# Nanobody substitutions against a Gordonia nucleotidyl transferase domain

The target was the polymerase nucleotidyl transferase domain-containing protein of Gordonia rhizosphera.

Target sequence: MTRTNFCPATTIDGVDEAQMTVTADTTRLRGALATHADEVAEALSAAGVVHAHLFGSVARGDASADSDIDIYVVFSDTTPGRILMTTGGLTERLRRITNVRVDVVDETLGDPRVLETARKDLIPLESILT

Starting nanobody, numbered sequentially along the chain: EVQLVESGGGTVQPGGSLRLSCEVSGTFLEIYDTGWDRQAPGKQRELVATIKSDGSTEYADSVKGRFAISRDKDKNTVYLEMNNLKPEDTAVYYCDVKREYVLQPGTERSWGQGTQVTVSS

All structures here were predicted, and every binding outcome was computed from them rather than measured.

## CDR1 and its CDR3 neighbours

Engineered into the starting nanobody, E30S/G106I was predicted to loosen binding greatly. Binder Glu30 had formed a salt bridge with target Arg119, while Gly106 in CDR3 had no stable contact. The variant could not be placed reliably on the target. Serine cannot supply the charge pairing, but isoleucine may also have strained a loop built around glycine.

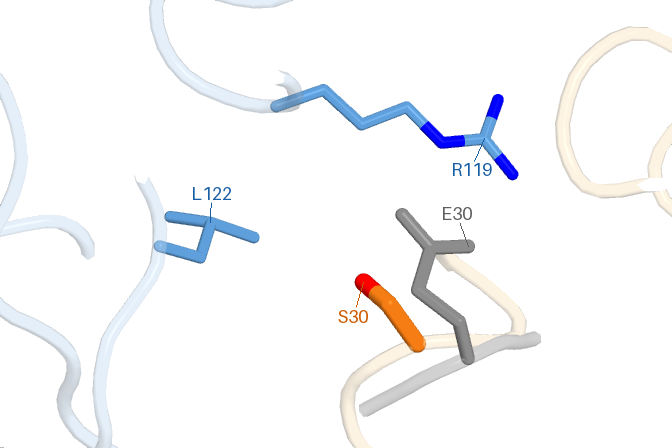
E30S near target Arg119 and Leu122, with the old side chain gray, the new one orange and target residues blue. Here and below, any dashes link polar atoms that lie close in one sampled model; some don't hold up in repeat predictions, and the text doesn't count them.

The second design made two changes to CDR1: L29M/I31T. The predicted outcome was a steep decline. Binder Leu29 had only grazed target Arg119, whereas Ile31 had rested against target His53 and Leu122. No convincing pose emerged. Putting a smaller, polar threonine on that patch was the likelier cause, although neither substitution was tested alone.

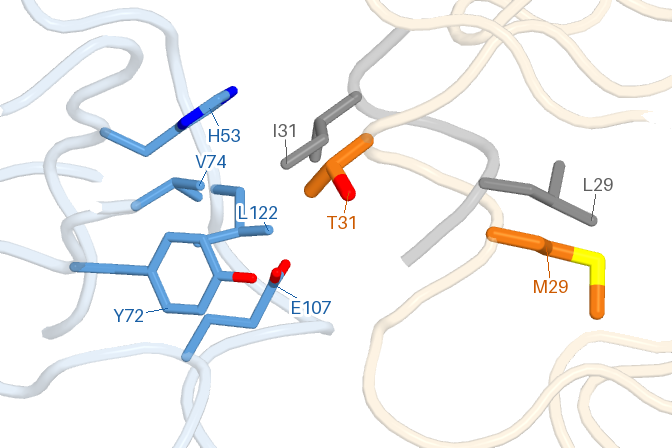
L29M/I31T with target His53, Tyr72, Val74, Glu107 and Leu122.

Taken as a pair, Y32R/R99G appeared to disfavor predicted binding strongly. Binder Tyr32 in CDR1 and Arg99 in CDR3 had both leaned on target His51. The variant's placement was uncertain, but exchanging a ring for a flexible charge and deleting the other side chain plausibly left that histidine poorly covered.

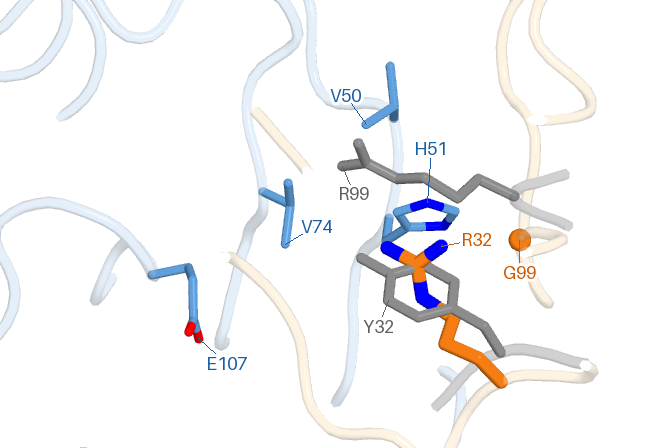
Y32R/R99G with target Val50, His51, Val74 and Glu107.

## Position 103 and the CDR1 patch

Introduced into the starting nanobody, E30L/L103Y tightened predicted binding. Binder Leu103 had touched target Ala41, Glu126 and Leu129. Tyr103 kept Ala41 and reached target Leu44, Ser45, Val49, His51 and Ala52, with its backbone hydrogen-bonded to Ser45. The larger ring seemed to fill this mostly nonpolar site between helix and strand more fully.

Binder Gln104 also gained a hydrogen bond to the backbone of target Ser45, and Arg99 gained one to target His51. Leu30 gave up the salt bridge and merely brushed target Arg119. The variant became the working design.

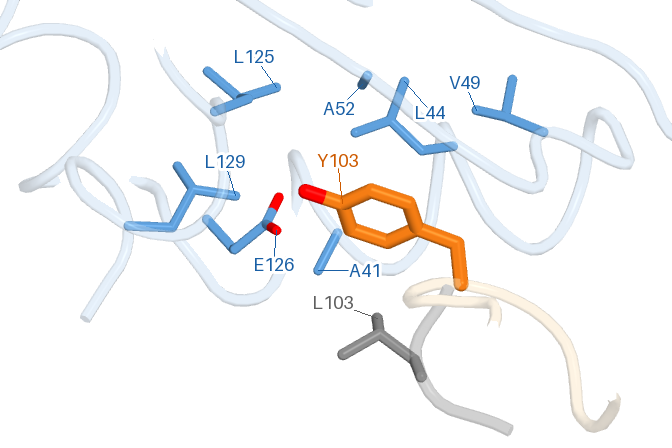
L103Y among target Ala41, Leu44, Val49, Ala52, Leu125, Glu126 and Leu129.

The next design carried F28A/Y103D. The result for predicted binding was a large decline. Binder Phe28 had nestled among target Tyr72, Leu115, Ala118, Arg119 and Leu122, so the pair removed a well-packed ring from each of CDR1 and CDR3. No dependable pose was found. Alanine would leave a gap, and aspartate would bring a charge into largely nonpolar surroundings.

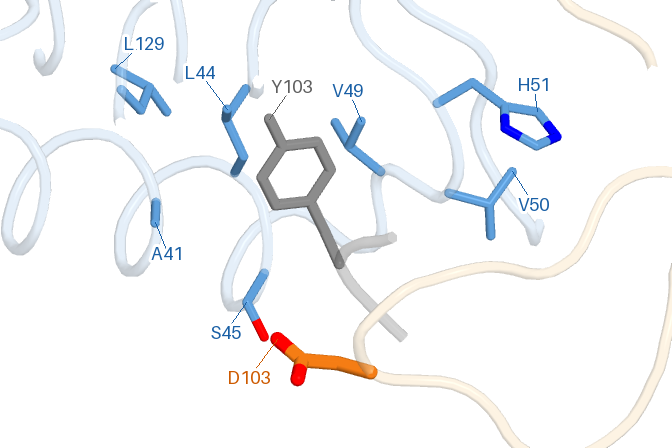
Y103D with target Ala41, Leu44, Ser45, Val49, Val50, His51 and Leu129.

Together, I31N/Y101A appeared to disfavor binding heavily in the model. Binder Ile31 had packed against target His53 and Tyr72, and Asn31 replaced this with a hydrogen bond to His53. Tyr101 had covered target Val50, which Ala101 scarcely reached. Binder Thr27 lost its hydrogen bond to target Glu107, while Tyr103 gained a backbone bond to Val50. The new polar contacts apparently did not make up for the lost packing.

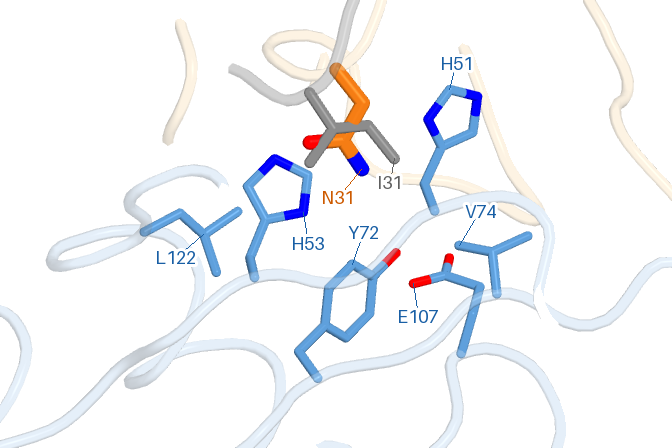
I31N with target His51, His53, Tyr72, Val74, Glu107 and Leu122.

Built into the working design, Y103I/Q104E was predicted to weaken binding sharply. Binder Gln104 had lain over target Gly48 and Val50 and hydrogen-bonded to the Ser45 backbone. The variant had no trustworthy pose. Glutamate cannot donate a hydrogen bond as glutamine does, and isoleucine lacks the reach of Tyr103, so either could have contributed.

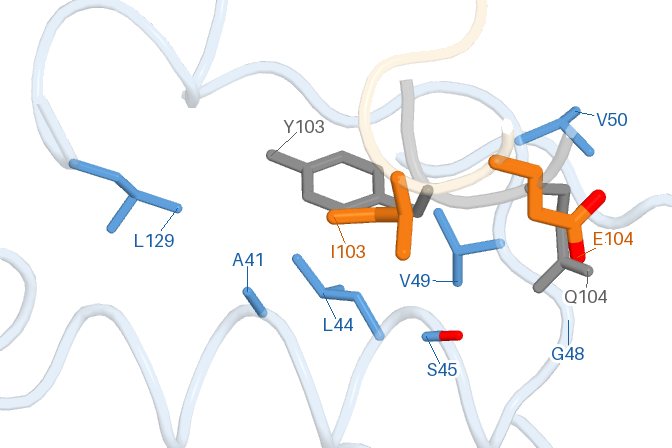
Y103I/Q104E with target Ala41, Leu44, Ser45, Gly48, Val49, Val50 and Leu129.

A single reversion was then made to the binder: Y103L. Predicted binding declined steeply. Tyrosine's contacts from target Ala41 to Ala52 gave way to no reliable placement at all. Because this variant differed from the start only by E30L, it pointed to Tyr103 as the source of the earlier gain.

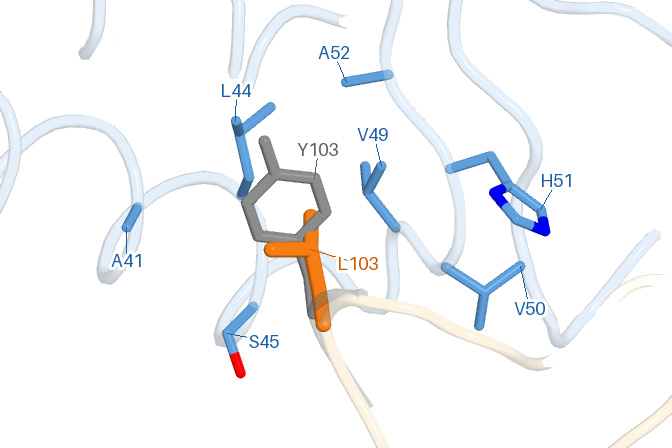
Y103L with target Ala41, Leu44, Ser45, Val49, Val50, His51 and Ala52.

## CDR1 around His53 and Leu122

Taken on its own, I31W appeared to disfavor predicted binding. Binder Ile31 had contacted target His53 and Tyr72, whereas Trp31 lay against His53, Leu122 and Pro124. Its neighbours lost ground: binder Phe28 came away from target Tyr72 and Leu115, and Thr27 lost its bond to target Glu107. The indole was probably too bulky to let the loop sit as before.

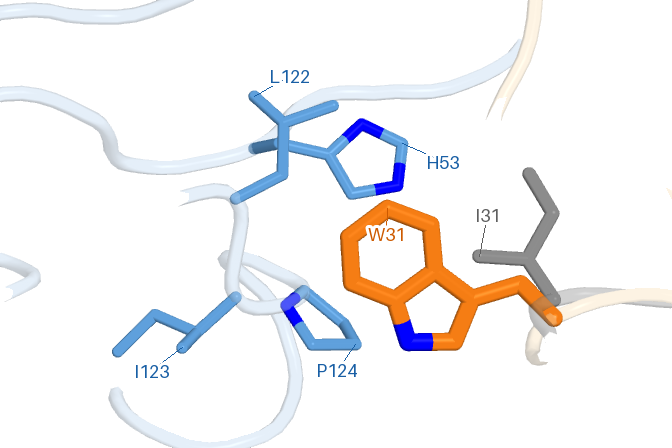
I31W with target His53, Leu122, Ile123 and Pro124.

Added to the working design, G26P/I31L tightened modelled binding. Binder Gly26 had hardly reached target Glu107, but Pro26 packed against it and may have stiffened the loop. Leu31 kept target His53 and exchanged Tyr72 for Leu122, remaining nonpolar without adding bulk.

Elsewhere, binder Arg99 traded its hydrogen bond to target His51 for a salt bridge with Glu107, and Tyr32 settled against His51. Tyr103 gained a hydrogen bond to target Glu126 while losing its packing on Ser45. The credit could not be divided between the substitutions, and both were carried forward.

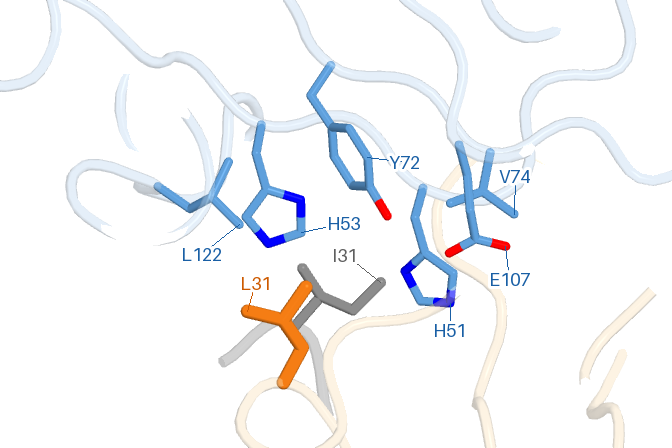
I31L with target His51, His53, Tyr72, Val74, Glu107 and Leu122.

## The Arg119 helix and the Val50 strand

The following design introduced F28Y/V102T. The computed outcome was a large decline in binding. Binder Tyr28 retained target Arg119 and Leu122 but lost the Tyr72 and Leu115 contacts of phenylalanine, and Pro26 left target Glu107. Thr102 kept valine's backbone bond to target Val50 and its contact with Glu126, and added a hydrogen bond to His51. The visible losses were in CDR1, suggesting that the extra hydroxyl at 28 fitted poorly.

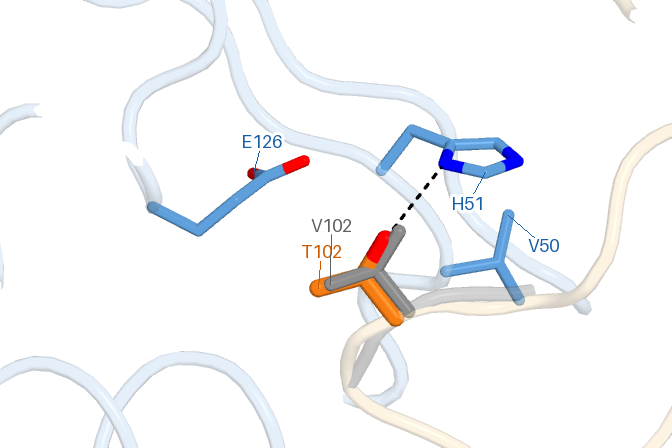
V102T with target Val50, His51 and Glu126.

By itself, L30E appeared to favor predicted binding. Binder Leu30 had made no lasting contact, and the restored glutamate again formed a salt bridge with target Arg119. Framework Lys73 gained packing against that arginine, and framework Asn76 a hydrogen bond to it. The charge pair may have held Arg119 where both could reach it. This became the working design, and it suggested that E30L had been a cost masked by L103Y.

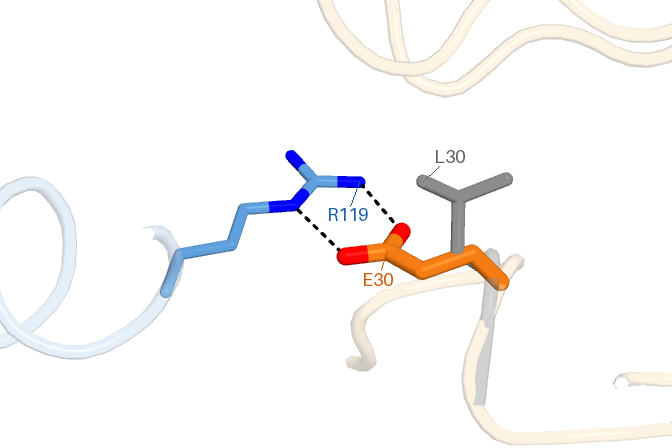
L30E facing target Arg119.

Engineered into this background, F28Y/V102I was predicted to loosen binding greatly. Binder Ile102 reproduced valine's contacts, but Tyr28 shifted to target His53 and Leu122, abandoning Tyr72, Leu115 and Arg119. Binder Arg99 swapped its salt bridge with target Glu107 for contacts with His51, and Tyr103 lost a hydrogen bond to target Glu126. Two large declines now shared F28Y, which implicated it without isolating it.

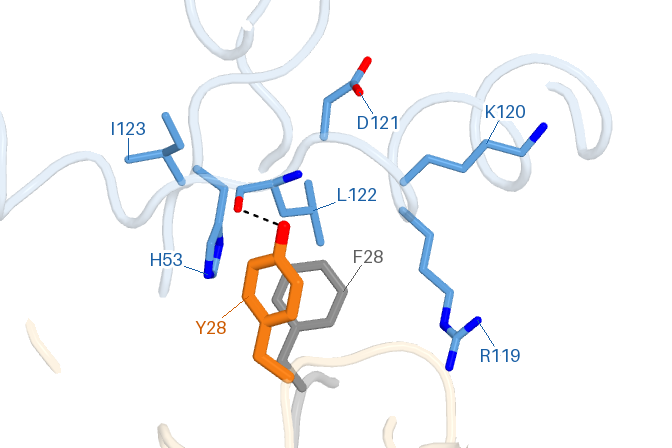
F28Y with target His53, Arg119, Lys120, Asp121, Leu122 and Ile123.

Two changes were made to CDR3: E100Q/Q104L. Predicted binding was essentially unchanged. Binder position 100 bonded to target His51 through its backbone, which glutamine did equally well. Leu104 lost the hydrogen bond to the target Ser45 backbone but packed against Ser45, Gly48 and Val50, perhaps an even trade. The pair was not kept.

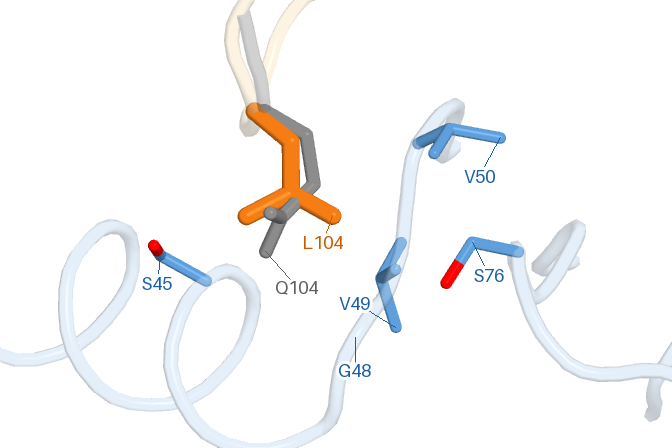
Q104L with target Ser45, Gly48, Val49, Val50 and Ser76.

In combination, F28S/Y103F appeared to disfavor computed binding strongly. Binder Ser28 kept only target Arg119 from the phenylalanine's contacts, and the salt bridge from binder Glu30 to that arginine disappeared. Phe103 preserved tyrosine's packing but, lacking the hydroxyl, lost the hydrogen bonds to target Glu126. The emptied site at 28 seemed the larger disruption, although the hydroxyl's separate value remained unknown.

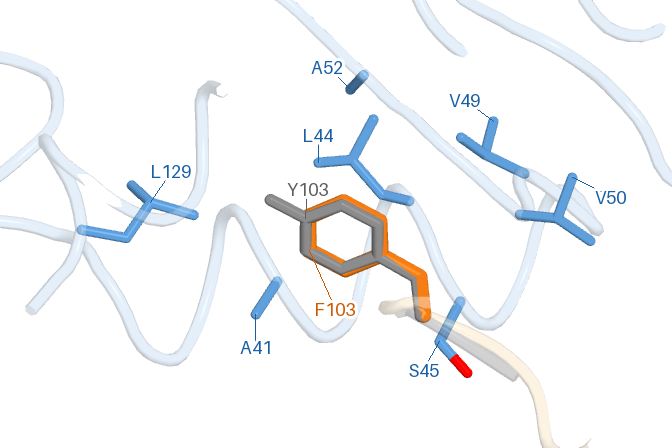
Y103F with target Ala41, Leu44, Ser45, Val49, Val50, Ala52 and Leu129.

## What the target wants

The best design carried G26P/I31L/L103Y, with the original Glu30 restored. Its interface was confidently modelled, and it was predicted to bind far better than the start.

Final sequence: EVQLVESGGGTVQPGGSLRLSCEVSPTFLELYDTGWDRQAPGKQRELVATIKSDGSTEYADSVKGRFAISRDKDKNTVYLEMNNLKPEDTAVYYCDVKREYVYQPGTERSWGQGTQVTVSS

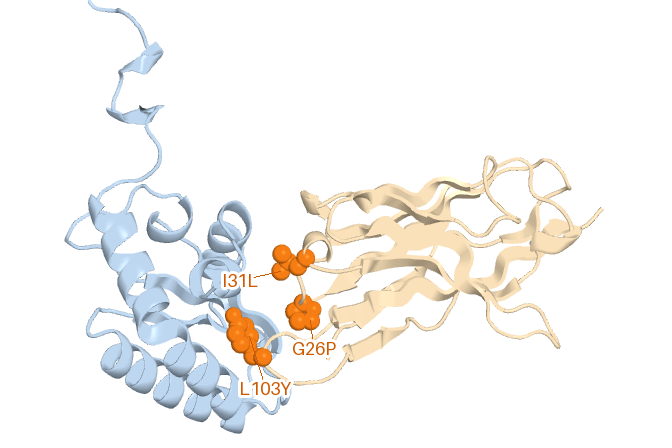
The final complex, with the target pale blue, the binder pale orange and side chains that differ from the start as orange spheres.

The predictions favored two aromatic anchors on the binder. Tyr103 filled the site lined by target Ala41, Leu44, Val49, His51 and Ala52 and hydrogen-bonded to Glu126. Phe28 sat among target Tyr72, Leu115, Arg119 and Leu122. Single substitutions supported tyrosine over leucine at 103 and glutamate over leucine at 30, opposite target Arg119. The case for Phe28 rested on paired changes, all of them unfavorable.

Around these, the models favored a medium-sized aliphatic residue at binder position 31, with Leu31 doing well alongside Pro26. Binder Tyr32 and Tyr101 covered target His51 and Val50, and Arg99 paired with target Glu107. Binder positions 100 and 102 held the target strand through backbone bonds, and conservative change at 100 was tolerated together with leucine at 104.

The predictions argued against tryptophan at 31 and, less directly, against small polar residues there, an added hydroxyl or a small side chain at 28, and nonaromatic residues at 103. New hydrogen bonds did not rescue designs that gave up packing in CDR1.